User: The target is the spindle assembly checkpoint component MAD1 from Vairimorpha, possibly a single domain of it: MTSPLASITTDFENLKEYFIKYKKYITGILGYKIDLKDDKIILSSLYSFDSEDLLIFNINKENLELVNNSFASQFNNEIQIYLIKGGSVPAFLSAVTLNLFNQKTFT

The starting binder is a nanobody: EVQLQASGGGLVQAGGSLRLSCAASRSISGFRSMGWYRQAPGKQRELVASITIFGIIFYPDSVKGRFAISRDNAENTVYLQMNSLKPEDTAVYYCNTYTPSGRQFWGQGTQVTVSS

The predicted pose of the binder on its target:
Amino acid sequence: MTSPLASITTDFENLKEYFIKYKKYITGILGYKIDLKDDKIILSSLYSFDSEDLLIFNINKENLELVNNSFASQFNNEIQIYLIKGGSVPAFLSAVTLNLFNQKTFT
Amino acid sequence: EVQLQASGGGLVQAGGSLRLSCAASRSISGFRSMGWYRQAPGKQRELVASITIFGIIFYPDSVKGRFAISRDNAENTVYLQMNSLKPEDTAVYYCNTYTPSGRQFWGQGTQVTVSS
């Protein structure tokens, strides 16, 4: 009979490994690595040119605010069309992905 | 058809605060987004704040940290809280909305004047 501590430690390591694998697949499917840190949701596109090229949403209780940092400002057209007019974060993120993919692939 | 009525403008000293209201003639619960724009004399109309149906907010750098947009679907009203006002914020402020079909409607403007 394994000790309760040894069983809990093994379950934790199994869960950790499963989560890492799951997160890897979600990143590959959606095209963004997503981190939650403090009061921020930080998205890093698979197609970004620089590790500092991040989309950041500040968490303000019930709302999310897209931070207009230098990287986000490059996508002012996509912000106007898909976020402001369209009211859709998924459409906005897809448009950013397509823009970055095109820059890396067809330039 | 949607009619938007903006109010709450006025004369205020620099560093002061104002709260603008935009009342809609019908339910706004299904509208994609609502926002505030401003236009100073001789300048183009510019976005000040936007909020989507899902509570996603965007501010341009010029008002970041000073203005706060909110949306009250029960009152069919969108608010703009303006703090730490500067003379550069002097403009006519307009609210607008994008309907579920993507049509845009504008309210009448309300004058905000910030004196030094």

Where do they meet?

Expert: The nanobody's CDR2 runs alongside a target strand, hydrogen bonding backbone to backbone with Leu64 and Leu66. Side chains from all three CDRs reach a neighbouring, largely helical stretch of the target, from Ile79 to Val89. Numbering is sequential along each chain, not an antibody scheme. All structures and binding effects here are computed predictions rather than measurements.

User: Step one is T52A. The binder's Thr52, in CDR2, rests against target Gly87. Is the variant predicted to bind less or more avidly than the starting design?

Expert: About equally avidly, so the start remains the running best. Alanine still touches Gly87, which suggests that a small nonpolar group is enough there.

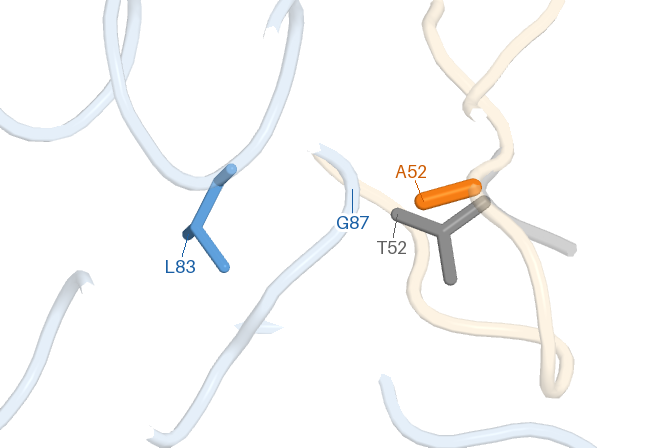
T52A beside target Leu83 and Gly87, with the old side chain gray, the new one orange and target residues blue. Here and below, any dashes link polar atoms that lie close in one sampled model; the text goes by what most predictions agree on, which may be fewer bonds.

User: Next come I51M and F58G in CDR2. Ile51 only grazes target Asn63, while Phe58 lies against Leu66, Asn68 and Ile79. Is this variant expected to bind worse?

Expert: Yes, worse, and it has no reliable modelled pose. Glycine removes the ring covering a mostly hydrophobic patch, a plausible cause, though the methionine may contribute.

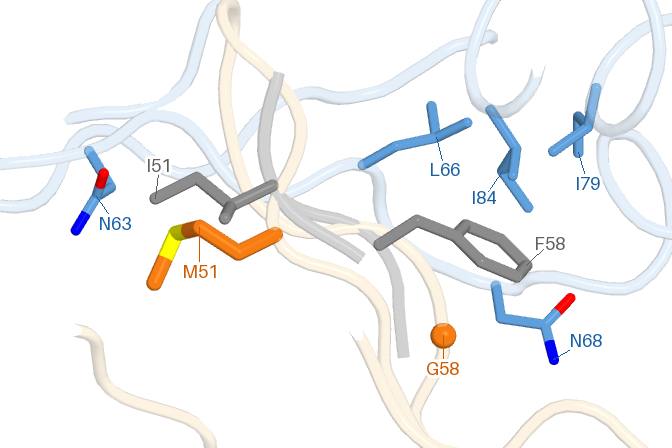
F58G and I51M with target Asn63, Leu66, Asn68, Ile79 and Ile84.

User: Ser33 in CDR1 hydrogen bonds to the backbone of target Ile84, and Tyr98 in CDR3 leans on Ile84 and Lys85. Rate S33W with Y98R as a modification to binding.

Expert: Very harmful, the predictions say, with no dependable pose. Tryptophan may crowd the spot where serine bonds, and arginine brings positive charge near Lys85. Either could be responsible.

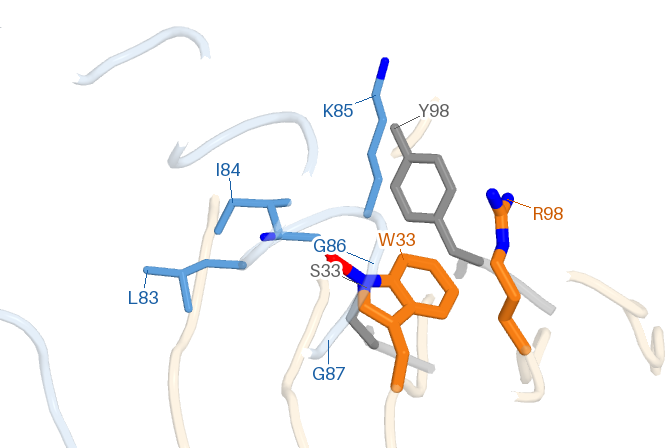
S33W and Y98R with the target stretch from Leu83 to Gly87.

User: Y98L alone replaces that same ring over Ile84 and Lys85. Does it show enhanced predicted affinity over the running best?

Expert: No, greatly diminished, and the binder cannot be placed with confidence. This isolates position 98: being hydrophobic is apparently not enough, and tyrosine's reach or flat shape probably matters.

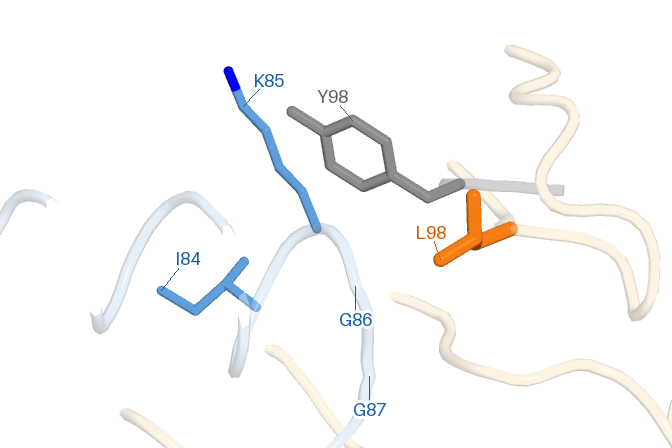
Y98L near target Ile84, Lys85, Gly86 and Gly87.

User: Arg32 in CDR1 touches target Gly86, and Phe58 covers Leu66, Asn68 and Ile79. Do R32F and F58L together compromise predicted binding?

Expert: Yes, severely, and no trustworthy pose emerges. Leucine may cover the patch less fully than an aromatic ring, or phenylalanine may suit the backbone at Gly86 poorly. The pair cannot separate these possibilities.

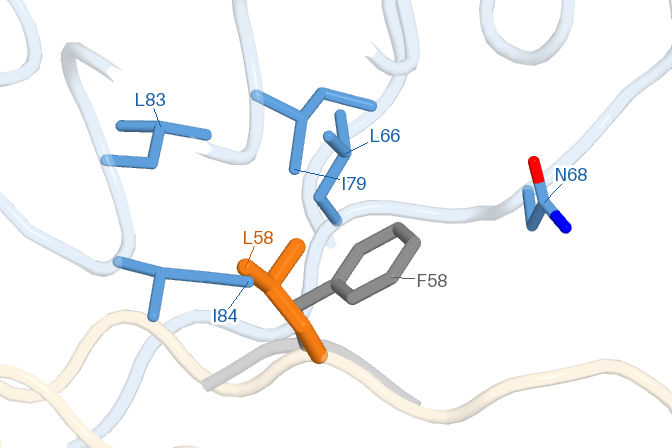
F58L among target Leu66, Asn68, Ile79, Leu83 and Ile84.

User: Now R32E with G55M. Arg32 meets Gly86, and the backbone of Gly55 in CDR2 bonds to that of target Leu64. Does the modelled variant bind less or more avidly?

Expert: Much less avidly, with its position on the target uncertain. The charge reversal at 32 or a long side chain beside the backbone pairing might be at fault, but there are no contacts to judge by.

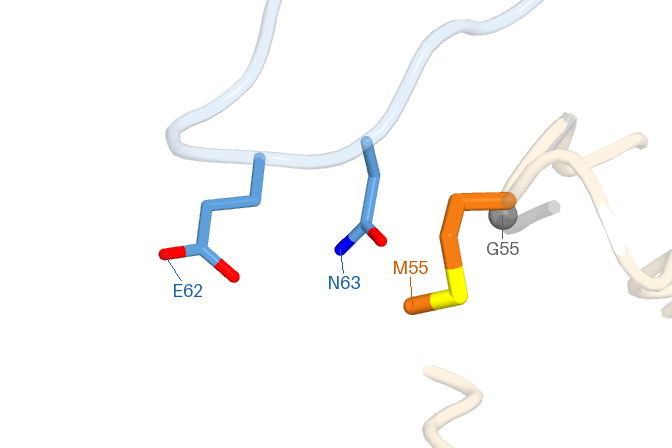
G55M next to target Glu62 and Asn63.

User: S50T and G55N both fall in CDR2. Ser50 touches target Ile84, and Gly55 makes that backbone bond to Leu64. Is this variant expected to bind worse?

Expert: No, better, and it becomes the running best. Thr50 stays on Ile84, and Asn55 keeps the backbone bond while adding contact with target Asn63. Elsewhere, binder Ile56 reaches target Phe57, and binder Asp61 hydrogen bonds to Asn68. Threonine's extra methyl may suit Ile84, and asparagine can adopt glycine-like turn shapes, but neither can be credited alone.

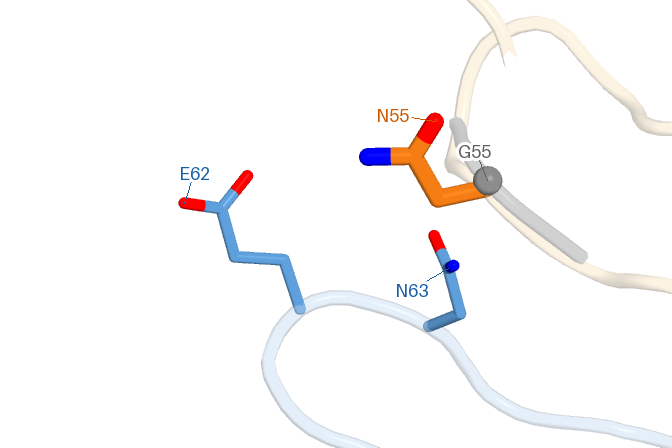
G55N alongside target Glu62 and Asn63.

User: Rate T52S on that new background, where Thr52 still sits against Gly87.

Expert: Very harmful, by prediction, so it is dropped. Serine still touches Gly87, but binder Ile56 loses target Phe57. Threonine and alanine both offer a methyl group, whereas serine ends in a hydroxyl, so this spot may want a nonpolar surface. The contacts hardly explain so large a loss, and alanine was tried on a different background.

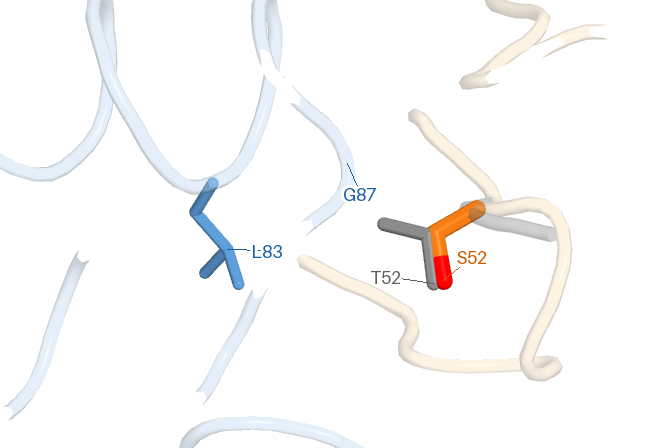
T52S beside target Leu83 and Gly87.

User: The binder's Ile56, in CDR2, nestles among target Phe57, Leu64, Leu83 and Val89. Does I56V show enhanced predicted affinity?

Expert: Yes, enhanced, and Val56 joins the running best. It keeps Phe57 and Val89 but loses Leu64 and Leu83, and the bond from binder Asp61 to Asn68 disappears. Those losses do not explain a gain. Perhaps the smaller branched side chain fits this hydrophobic pocket with less strain.

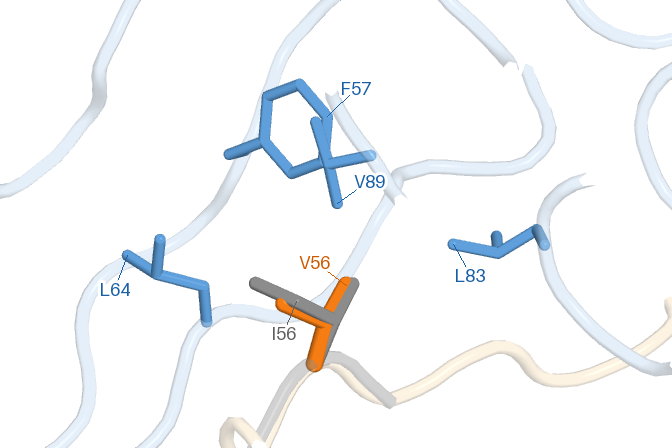
I56V among target Phe57, Leu64, Leu83 and Val89.

User: Arg32 touches Gly86, while Asn55 contacts target Asn63 and bonds to the Leu64 backbone. Do R32Q and N55Y compromise predicted binding relative to the running best?

Expert: Yes, they compromise it. Yet Gln32 keeps its contact and adds a hydrogen bond to the Gly86 backbone, and Tyr55 preserves what asparagine did. The contacts leave the decline unexplained, a reminder that an extra hydrogen bond need not improve a design.

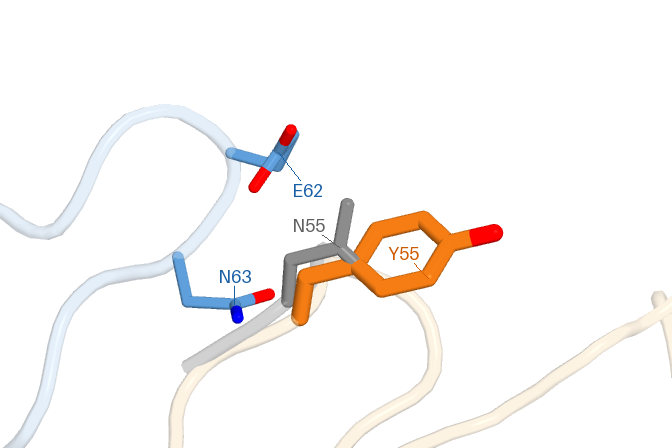
N55Y next to target Glu62 and Asn63.

User: Then R32S with I57V. Arg32 is on Gly86. The binder's Ile57, in CDR2, lies against target Asn63 and Glu65 and pairs its backbone with Leu64 and Leu66. Less or more avid binding in the prediction?

Expert: Far less avid. Ser32 still touches Gly86 and bonds to the Lys85 backbone. Val57 keeps its packing and the Leu64 bond but loses the bond to Leu66, and binder Thr52 loses a contact it has picked up with Leu83. Frayed strand pairing is a plausible reason, though either substitution could be behind it.

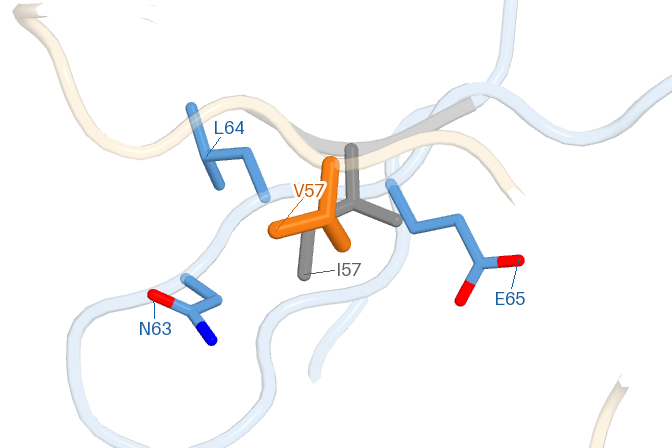
I57V along target Asn63, Leu64 and Glu65.

User: R32Y changes the residue on Gly86, and V56N the one against target Phe57 and Val89. Is this variant expected to bind worse?

Expert: Yes, far worse, with no convincing pose. A polar amide in a hydrophobic pocket is probably costly, although the tyrosine may share the blame.

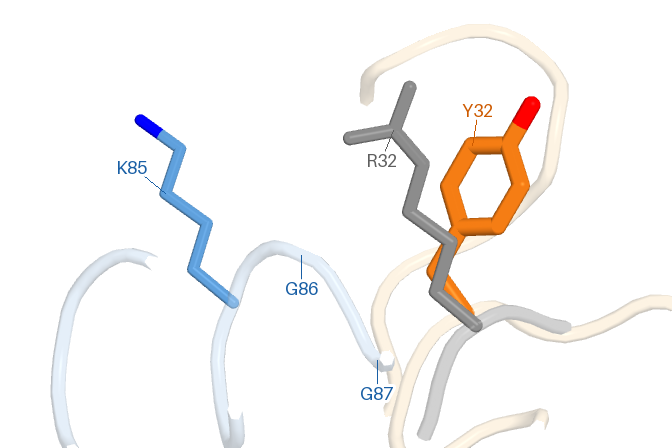
R32Y, with the variant laid onto the earlier design's pose, near target Lys85, Gly86 and Gly87.

User: Ile57 contacts Asn63 and Glu65 while pairing with the target strand, and Phe58 covers Leu66, Asn68 and Ile79. Rate I57T with F58W.

Expert: Neutral, most likely, so the running best stands. Thr57 gives up Glu65 but keeps Asn63 and the backbone bonds to Leu64 and Leu66. Trp58 covers the same patch as phenylalanine. Binder Leu47 now touches Ile84, and Asp61 bonds to Asn68 again, without net predicted benefit. A larger aromatic seems tolerable at 58, unless the two effects cancel.

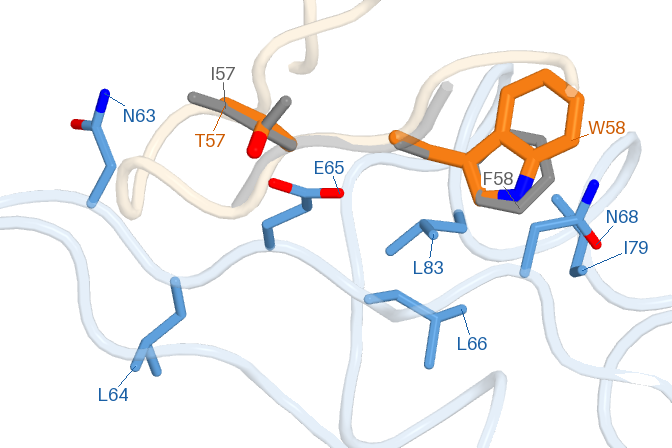
I57T and F58W with target Asn63 to Leu66, Asn68, Ile79 and Leu83.

User: Thr52 rests on target Leu83 and Gly87 in the running best. Does T52D show enhanced predicted affinity?

Expert: No, sharply diminished, and the pose becomes unreliable. Aspartate would press a charge against a leucine and a glycine, with nothing obvious to compensate. That fits the nonpolar preference suggested by alanine and serine.

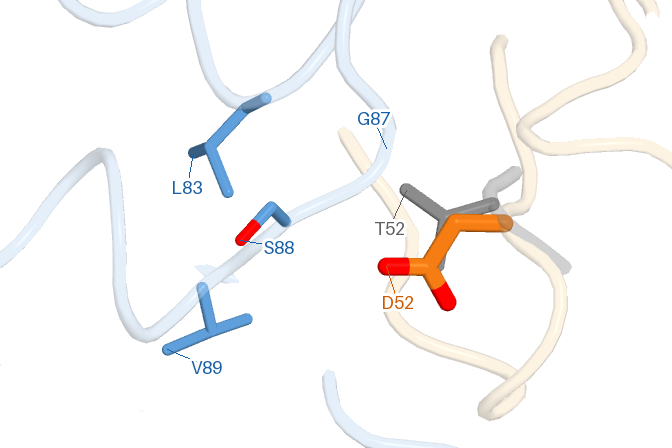
T52D near target Leu83, Gly87, Ser88 and Val89.

User: Ser33 bonds to the Ile84 backbone, and Tyr98 lies on Ile84 and Lys85. Do S33W and Y98W together compromise predicted binding?

Expert: Yes, badly, leaving no credible pose. Position 98 stays aromatic, but two bulky rings may overcrowd this end of the helix. Both variants with Trp33 also change Tyr98, so its own cost is unknown.

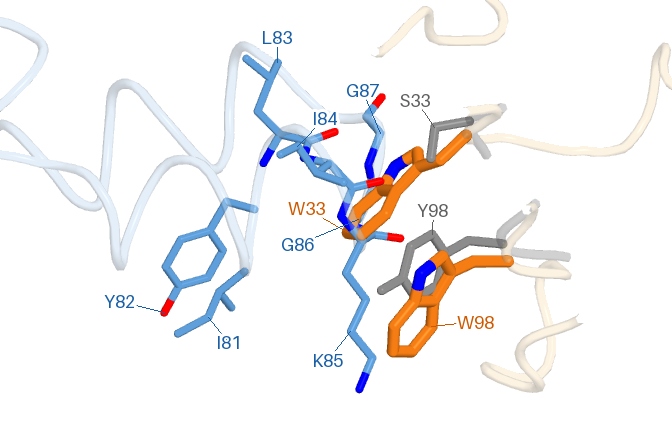
S33W and Y98W, with the variant laid onto the earlier design's pose, beside target Ile81 to Gly87.

User: Consider F54D with I57T. Phe54 in CDR2 only brushes target Gly87, and Ile57 touches Asn63 and Glu65 while bonding to Leu64 and Leu66. Is the variant predicted to bind less or more avidly?

Expert: More avidly, and both substitutions are carried forward. Asp54 makes no lasting contact with the target. Thr57 again loses Glu65 but keeps Asn63 and the backbone pairing. Aspartate may suit an exposed turn better than an underused hydrophobic ring, and threonine suits strands and polar neighbours. Neither is tested alone, and the contacts do not account for the gain.

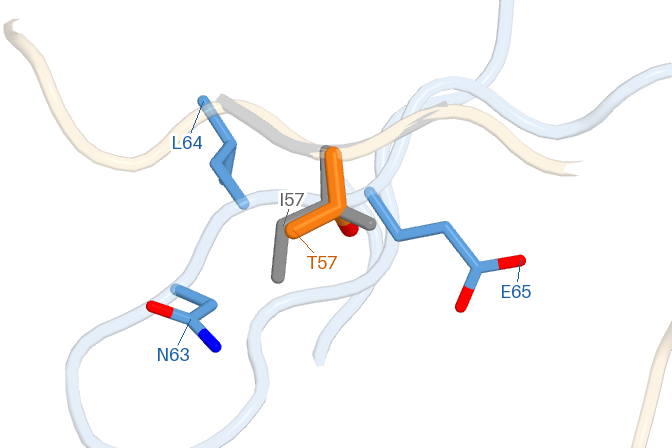
I57T along target Asn63, Leu64 and Glu65.

User: Which design is best overall?

Expert: That one, combining S50T, F54D, G55N, I56V and I57T. It is predicted to bind far better than the start, with a confidently modelled interface.

Its sequence is: EVQLQASGGGLVQAGGSLRLSCAASRSISGFRSMGWYRQAPGKQRELVATITIDNVTFYPDSVKGRFAISRDNAENTVYLQMNSLKPEDTAVYYCNTYTPSGRQFWGQGTQVTVSS

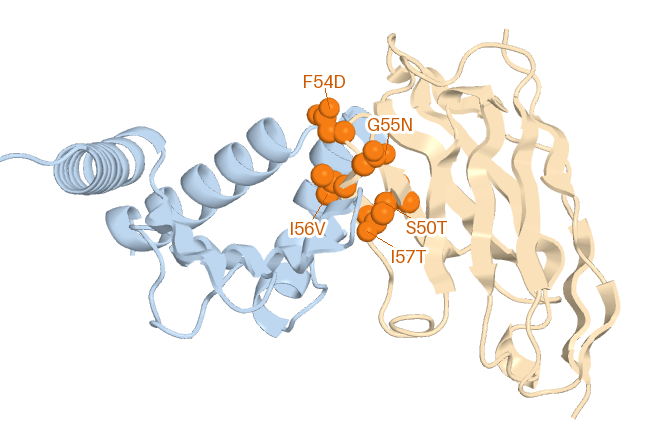
The whole final complex, with the target pale blue, the binder pale orange and side chains that differ from the start as orange spheres.

User: So what does this target want from a binder?

Expert: The predictions favor a CDR2 that pairs with the target strand, through the backbones of binder Asn55 and Thr57 to target Leu64 and Leu66, with Tyr59 against Glu65. They favor compact side chains nearby: valine at 56, finally resting on Leu64 and Val89, threonine at 50 on Ile84, and a small methyl-bearing residue at 52 by Leu83 and Gly87. Position 58 appears to need an aromatic ring over Leu66, Asn68 and Ile79, while 54 can be charged.

At the end of the target helix, they favor keeping binder Tyr98 on Ile84 and Lys85, Ser33 bonded to the Ile84 backbone, and Arg32 on Gly86. Every variant replacing these fares worse, although 32 and 33 are never changed alone.

The clearest things to avoid are serine or aspartate at 52 and leucine at 98. On weaker evidence from paired substitutions, the predictions also disfavor bulk at 33 or 55, a polar residue at 56, removing the ring at 58, and breaking the backbone bond to Leu66.